Mutational analysis of a minibinder against HutD

The target was the HutD protein from Bacillota, possibly a single domain of it, with the sequence: MIQYNSYSGTILSIEDILLDSRDTLGCSKLFTIEDNEKNIINFLVTPSTYFIDNTLAQEGDFVTGFYDRNAPVPLIYPPQFRALIMAVNLGDINITVDFFNRNLISSNGMLRLNIAPTTLIVLENGQYFYQNPENHNLIVLYGPTTRSIPAITTPYRIIVLCNQN

The starting minibinder had the sequence: RKRRVYNFIWSYDGDDLIVVVVVTVKGLPIDEFDFKFDLEDGDRAVAEAGKARLEFERISDDEATLRFSDDDDPEEIEITIPLPR

Predicted structure:
């Protein structure tokens, strides 16, 4: 089961990966990201990277990338993470990628989901998920929350991640 | 003039710290410098590779700084790296 970390920032550049690369089609890209504290990181974007809504990305876009917390840390600077999930230009929409238990509470206990008839629940392939989303890794797109702990939200959309058992 | 990006890739081989610095412009490598330090040889060292210079300074049992300079670029670049336990 994957535990996700995230990093958000503005794309400074999108480059082909040329070091020891046999990829002449551009199927792997290096996104250089700068956050609001001027820290720089790279996301390795591959054919397996899930772009929410298949959104195209370009320099100047604000993105949130998600990677495996437990993946081996490469000995490289700027730091490089393999992007598993990428959200582009969400604006005021909040995103959480985490495991949600039987009570629809995130693994850190900070977010609880209140599912309403208006909540769209889909799989990564965009098709409807007709089962209960409890006990799954979820992408959750949401707006307002309560000021409680856990914060409670009625999400706009839940995307059920298929790489879980 | 295109922005130069300095990419540090390092590894540990026994007591040796091996550092490769690759300079890229728009993702194209234009220079590469190889450096080696003996981690048992004290807390500070300087290595040179052609027109480039890399300074090593151990700051704790677990961390060191690398300071890179190149005769072609007035800016000095400093990063912090972990050290093996």
């Amino acid at each position: 089961m994957i535990q996700y970390n995230s990093y958000s920032g503005t794309i400074l550049s999108i480059e082909d990966i040329l070091l020891d690369s046999r990829d002449t089609l551009g199927c792997s890209k290096l996104f250089t990201i700068e956050d609001n504290e001027k820290n720089i990181i790279n996301f390795l974007v591959t054919p397996s990277t899930y772009f929410i809504d298949n959104t195209l990305a370009q320099e100047g876009d604000f993105v949130t990338g998600f990677y495996d917390r437990n993946a081996p840390v490469p000995l490289i600077y700027p730091p490089q993470f393999r992007a598993l999930i990428m959200a582009v230009n969400l604006g005021d929409i909040n995103i959480t990628v985490d495991f949600f238990n039987r009570n629809l509470i995130s693994s850190n206990g900070m977010l609880r989901l209140n599912i309403a008839p208006t909540t769209l629940i889909v799989l990564e392939n965009g098709q409807y998920f007709y089962q209960n989303p409890e006990n799954h890794n979820l992408i959750v797109l949401y707006g307002p929350t309560t000021r409680s702990i856990p914060a409670i939200t009625t999400p706009y959309r839940i995307i059920v991640l298929c790489n879980q058992n | 003039r295109k922005r130069r990006v300095y990419n540090f890739i390092w590894s540990y081989d026994g007591d040796d710290l091996i550092v490769v610095v690759v300079v890229t412009v728009k993702g194209l490598p234009i220079d590469e410098f190889d450096f080696k330090f003996d981690l048992e040889d004290g807390d500070r060292a300087v290595a040179e590779a052609g027109k480039a210079r890399l300074e090593f300074e151990r700051i704790s049992d677990d961390e060191a700084t690398l300071r890179f300079s190149d005769d072609d670029d007035p800016e000095e670049i400093e990063i912090t790296i972990p050290l093996p336990r």

Every structure and binding effect described here was computed, and none was measured.

Grafting two mutations onto the starting binder, F to W at position 8 and W to F at position 10, loosened its predicted grip on the target. Both positions lay in the binder's first strand, and the pair simply exchanged a smaller aromatic ring and a larger one. Neither design could be placed on HutD with any confidence, so there were no contacts to explain the loss or to assign it to either mutation. The starting design remained the reference, the best design so far and the parent of the next variant.

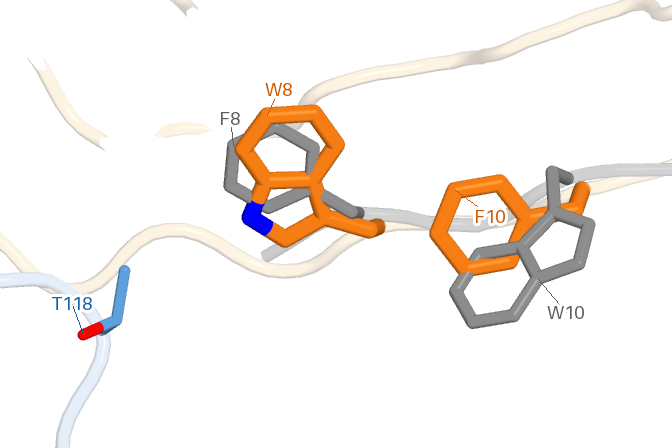
F to W at position 8 and W to F at position 10 near target T118, with the old binder laid onto the new pose, old side chains in gray, new ones in orange and the target residue in blue. Only one of the repeated predictions is pictured each time, with dashes for its possible hydrogen bonds; a bond that most other predictions lack is treated as absent in the text.

Predicted binding strength for the variant with N to I at position 7 seemed lower than for the reference. This mutation replaced a small amide in the first strand with a branched hydrocarbon. Isoleucine generally suits a strand, but the binder still had no reliable placement, and the reason for the decline could not be read from the structure. N7 stayed.

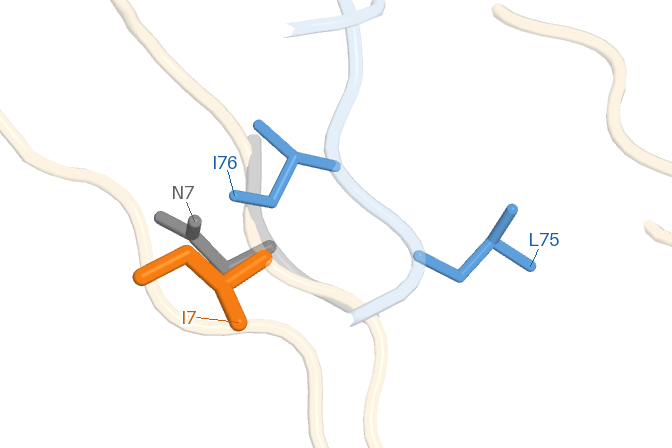
N to I at position 7 with target L75 and I76, the old binder laid onto the new pose.

In the calculations, T to K at position 24 appeared to boost binding greatly. The binder now took up a well-defined position on the target, in which K24, on its second strand, formed a salt bridge with target E15. Threonine is short and uncharged, whereas lysine carries a positive charge on a long, flexible arm that can reach a carboxylate across an interface. The likely reading was that this charge pair helped to fix the binder in one orientation. The variant became the reference.

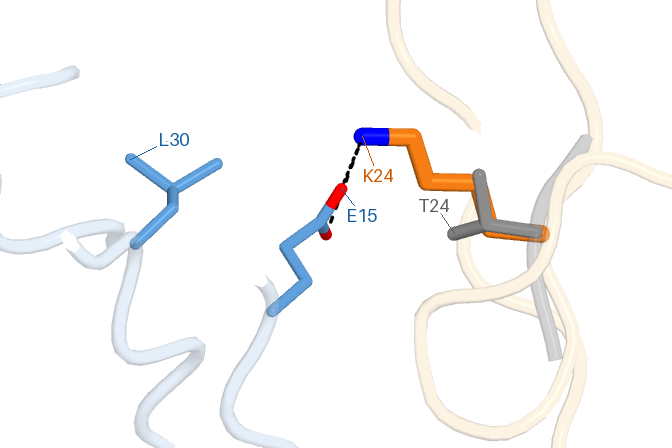
T to K at position 24 with target E15 and L30, the old binder laid onto the new pose.

N to Q at position 7 was evaluated for its effect on binding, and the prediction was favorable. In the reference, binder N7 rested against target P78, while Q7 lay against I76 in the same target loop. Glutamine keeps the amide and adds a methylene, and that extra reach probably let it settle more comfortably on this nonpolar stretch. Q7 was carried forward together with K24.

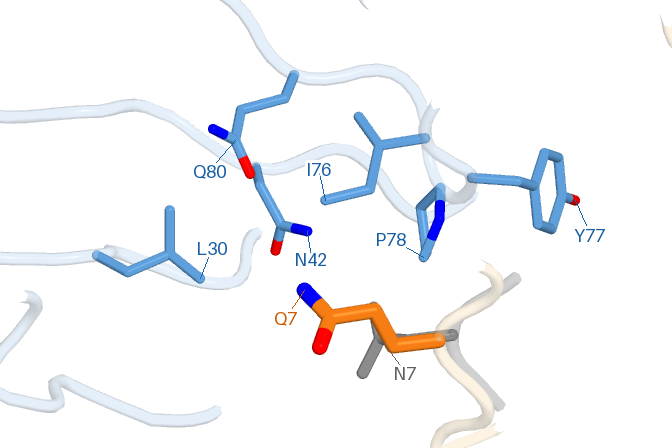
N to Q at position 7 among target L30, N42, I76, Y77, P78 and Q80.

Introducing Q to M at position 7 into the reference left its modelled grip essentially unchanged. Where the glutamine had leaned on target I76, the methionine only grazed I76, Y77 and P78. The two side chains are similar in length, and the greater hydrophobicity of methionine may have made up for its looser fit. This suggested that reach mattered more here than the amide itself. The reference kept Q7.

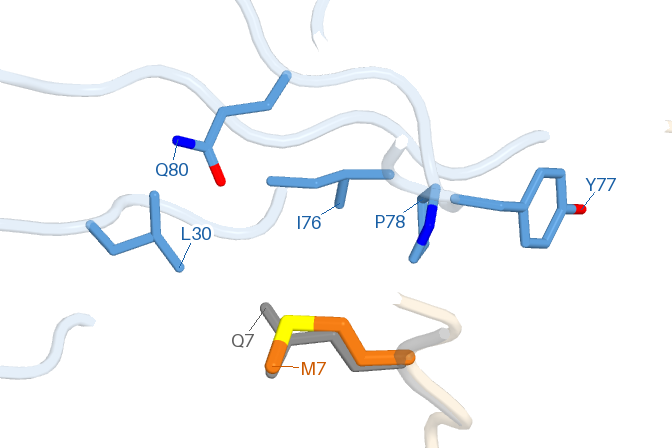
Q to M at position 7 among target L30, I76, Y77, P78 and Q80.

Computed binding for the variant with R to K at position 3 seemed weaker than for the reference. Binder R3, in a loop near the N terminus, made a salt bridge with target E34, and K3 made one too, so the contacts alone did not account for the difference. Arginine's broad guanidinium group can engage both oxygens of a carboxylate at once, and it may have offered a geometry that lysine's amine could not match. R3 was retained.

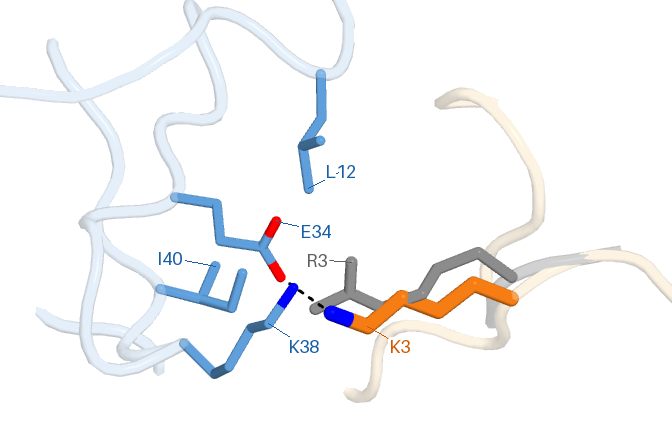
R to K at position 3 with target L12, E34, K38 and I40.

According to the modelling, K to T at position 24 appeared to compromise binding severely. The lysine had both lain against target E15 and paired with its charge, whereas the restored threonine made no lasting contact with the target. As a lone reversal of the earlier mutation, this variant was good evidence that K24 was still needed with Q7 in place, presumably for the salt bridge. The reference kept its lysine.

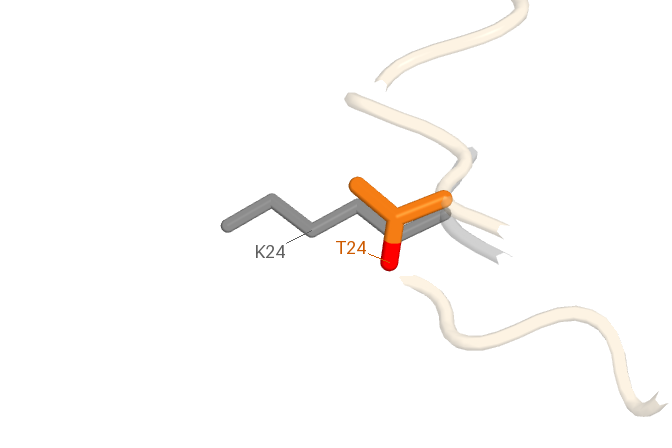
K to T at position 24, the old binder laid onto the new pose.

I to Q at position 9 and L to R at position 28 were evaluated together, and the predicted effect on binding was favorable. In the first strand, I9 had sat against target I76, while Q9 only brushed L75 and I76 in this model. Position 28, in the binder's third strand, had no persistent contact with the target as either leucine or arginine. The contacts therefore offered no clear reason for the gain. Both mutations exchanged a hydrophobic side chain for a polar one, which may have suited the binder's surface, but neither could be credited alone. Both went into the new reference.

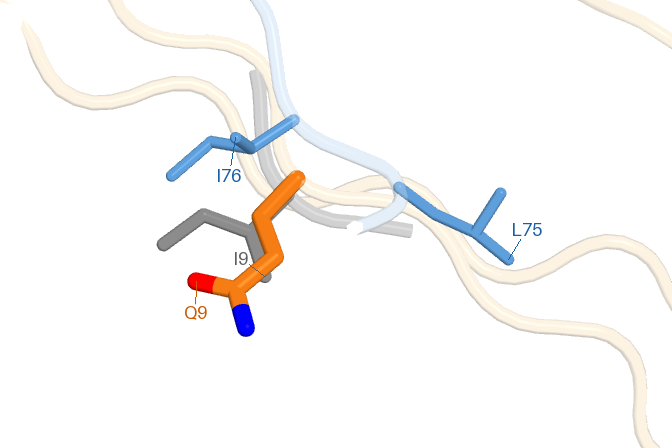
I to Q at position 9 with target L75 and I76.

Grafting D to N at position 38 onto the reference left its predicted hold on the target about the same. This third-strand residue did not engage the target in either form. Removing a negative charge that had no partner across the interface seemed to matter little, and D38 was left in place.

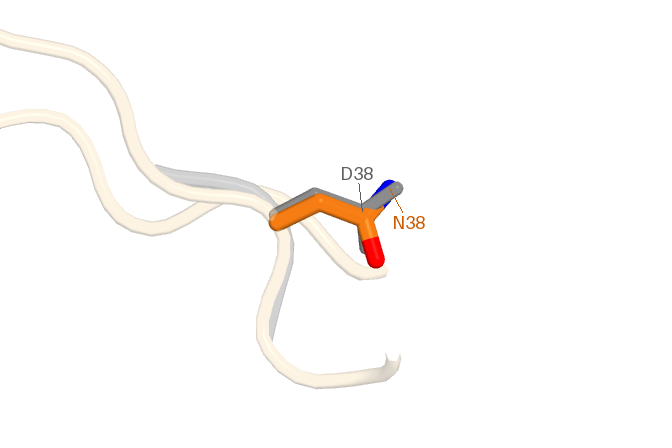
D to N at position 38 of the binder.

Expected binding strength for the variant with R to M at position 3 and W to L at position 10 was far lower than for the reference. Beforehand, R3 had paired with target E34, and W10 had made a main-chain hydrogen bond with target L75 while packing against L75 and I76. Afterward, the binder could no longer be placed reliably. Methionine cannot form a salt bridge, and leucine offers much less surface than an indole, so either mutation or both could have been responsible. Neither was kept.

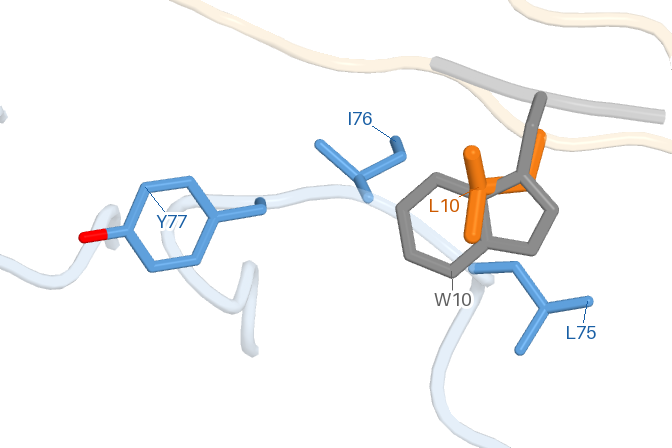
W to L at position 10 with target L75, I76 and Y77.

In the predictions, V to L at position 5 appeared to strengthen binding. This first-strand valine had made only glancing contact with target L12, T32, I40 and P78, and the leucine touched just L12 and T32, also lightly. A longer nonpolar side chain might have been a better match for that largely hydrophobic patch, but the contacts showed no tighter packing to support the idea. L5 joined the reference.

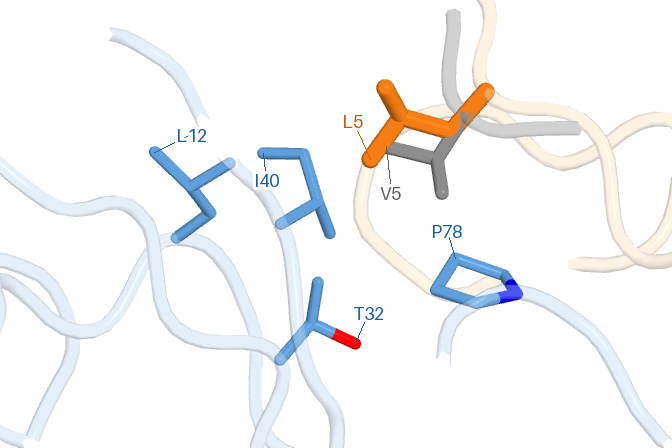
V to L at position 5 with target L12, T32, I40 and P78.

F to L at position 8 and K to I at position 24 were assessed as a pair, and the computed verdict on binding was strongly unfavorable. L8 preserved both the backbone hydrogen bond and the packing that F8 had with target Y77. I24, however, could not form the salt bridge and scarcely reached target E15. The binder also shifted on the target, and its R3 lost the salt bridge with target E34. The loss of these charge pairs was a plausible cause, in line with the threonine variant at position 24, although the missing ring at position 8 could have contributed. The reference stood.

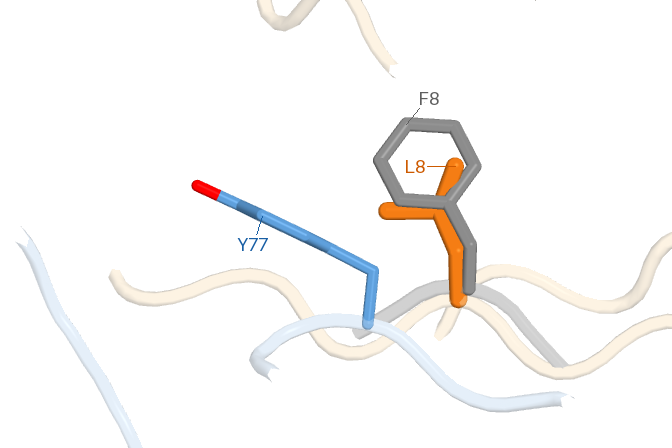
F to L at position 8 beside target Y77.

Placing K to D at position 24 and I to V at position 79 in the reference greatly loosened its predicted grip, and no trustworthy arrangement of the complex remained. Aspartate put a negative charge where lysine had paired with target E15, probably turning attraction into repulsion. Binder I79, in the seventh strand, had rested on target Y77, and valine has one carbon fewer to offer that ring. The charge reversal was the likelier cause, given the other variants at position 24, but the valine was not tested alone. Both mutations were dropped.

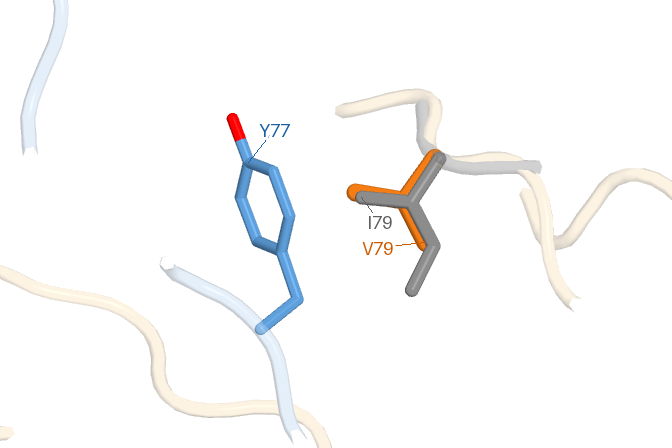
I to V at position 79 beside target Y77, the variant laid onto the earlier design's pose.

Modelled binding strength for the variant with S to T at position 69 seemed level with the reference. Neither residue, in the binder's sixth strand, kept up any contact with the target, so the added methyl group presumably had nothing at the interface to help or hinder. S69 stayed.

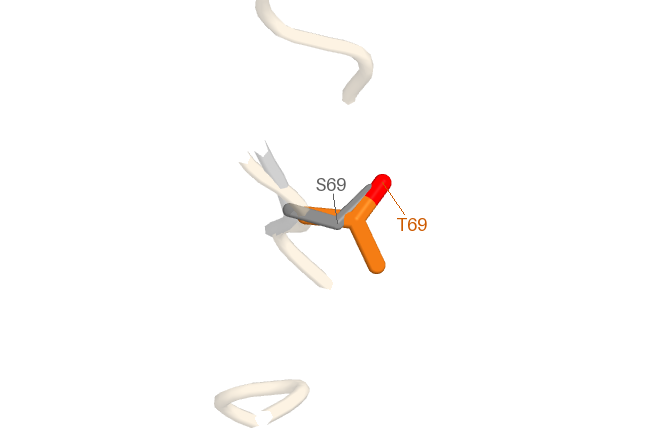
S to T at position 69 of the binder.

By the calculations, W to F at position 10 appeared to compromise binding badly. Like tryptophan, the phenylalanine made the main-chain hydrogen bond with target L75 and lay against L75 and I76, so no missing partner explained so large a loss. The larger indole may have covered these aliphatic side chains more fully than a phenyl ring could. That reading also fitted the earlier double mutants that had replaced W10 with phenylalanine or leucine, and here the position was changed in isolation. W10 was retained.

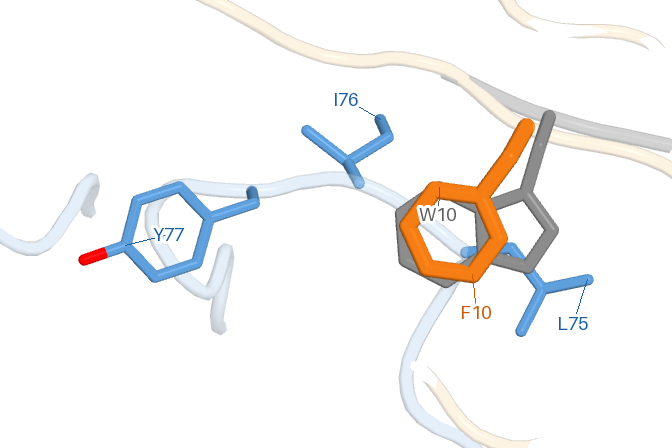
W to F at position 10 with target L75, I76 and Y77.

F to I at position 8 and K to V at position 24 were evaluated jointly, and the prediction for binding was very unfavorable. I8 still hydrogen-bonded through its backbone to target Y77 and packed against it, while V24 touched target E15 with no charge to offer. Elsewhere, binder L5 settled more firmly on target L12 and T32, and binder Q7 left target I76 to hydrogen-bond with E15. These new contacts apparently did not make up for the loss of the salt bridge, the aromatic ring, or both. The variant was set aside.

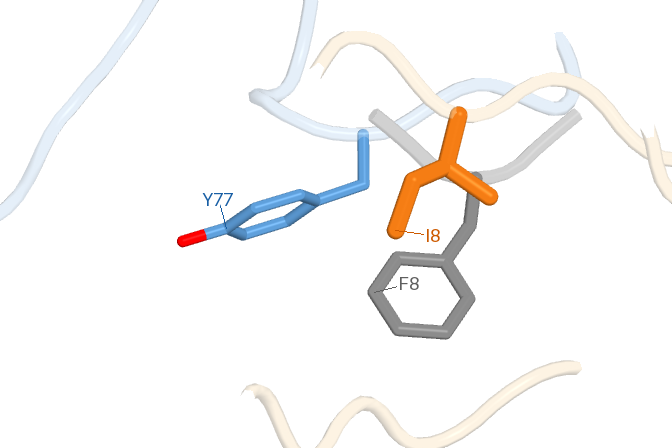
F to I at position 8 beside target Y77.

Grafting G to S at position 27 onto the reference weakened its computed hold on the target. The glycine, in a binder loop, had only skimmed target S13 and E15, whereas the serine hydrogen-bonded to S13 and pressed against E15. The added contacts thus ran counter to the outcome. The loop may have needed a backbone conformation that comes easily only to glycine, or the serine may have crowded the glutamate that binder K24 relied on. G27 was kept.

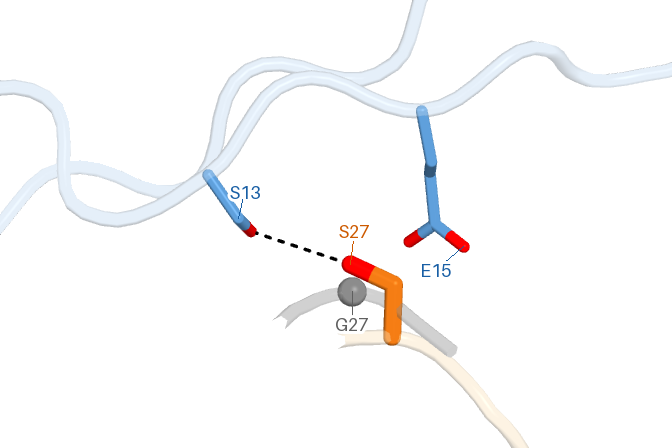
G to S at position 27 with target S13 and E15.

Predicted binding for the variant with F to Q at position 8 seemed much weaker than for the reference. The backbone hydrogen bond with target Y77 survived, but the packing against that tyrosine disappeared. Since nothing else had been mutated, the result pointed to the side chain, with a flexible polar amide probably a poor substitute for a phenyl ring next to Y77. Leucine and isoleucine had preserved the packing, but they had come only with mutations of K24, so whether the position needed an aromatic or merely a hydrophobic residue stayed open. The reference kept F8.

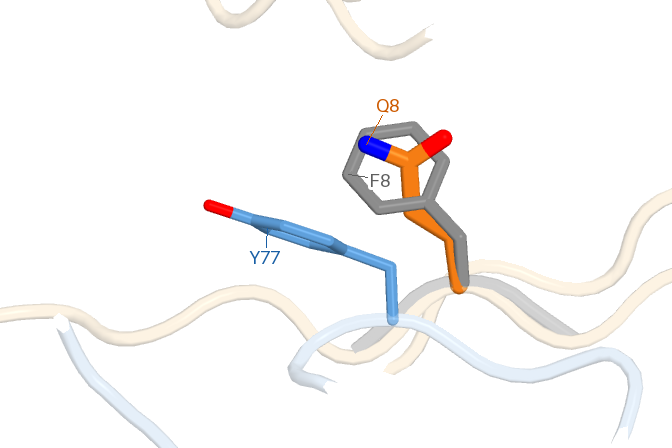
F to Q at position 8 beside target Y77.

The best design overall was the reference established by V to L at position 5, which also carried N to Q at position 7, I to Q at position 9, T to K at position 24 and L to R at position 28. It was predicted to bind far better than the starting design, and its interface was modelled with confidence.

Its sequence was: RKRRLYQFQWSYDGDDLIVVVVVKVKGRPIDEFDFKFDLEDGDRAVAEAGKARLEFERISDDEATLRFSDDDDPEEIEITIPLPR

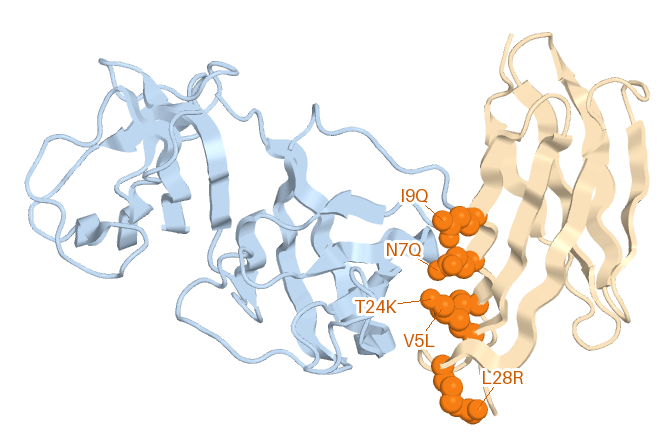
The whole final complex, with the target in pale blue, the binder in pale orange and the side chains that differ from the start as orange spheres.

Taken together, the predictions favored a binder that laid its first strand along the target loop from L75 to P78, with main-chain hydrogen bonds from binder F8 to target Y77 and from binder W10 to target L75. They favored tryptophan specifically at position 10 and a large nonpolar side chain at position 8, phenylalanine being the best supported. Around these, binder Q7 and Q9 lay against target I76 in the final model, binder Y12 against target L75, and binder I79 against target Y77. Position 7 did best with a long side chain, glutamine or methionine, and position 5 did better with leucine than with valine.

Next to this nonpolar contact, the models favored positive charges facing the target's glutamates, with lysine at binder position 24 for E15 and arginine at position 3 for E34. They disfavored a neutral or acidic residue at position 24, a smaller side chain at position 10, polar glutamine at position 8, and even the mild exchanges of arginine for lysine at position 3 and glycine for serine at position 27. Conservative mutations at positions 38 and 69, which did not engage the target, made little difference to predicted binding.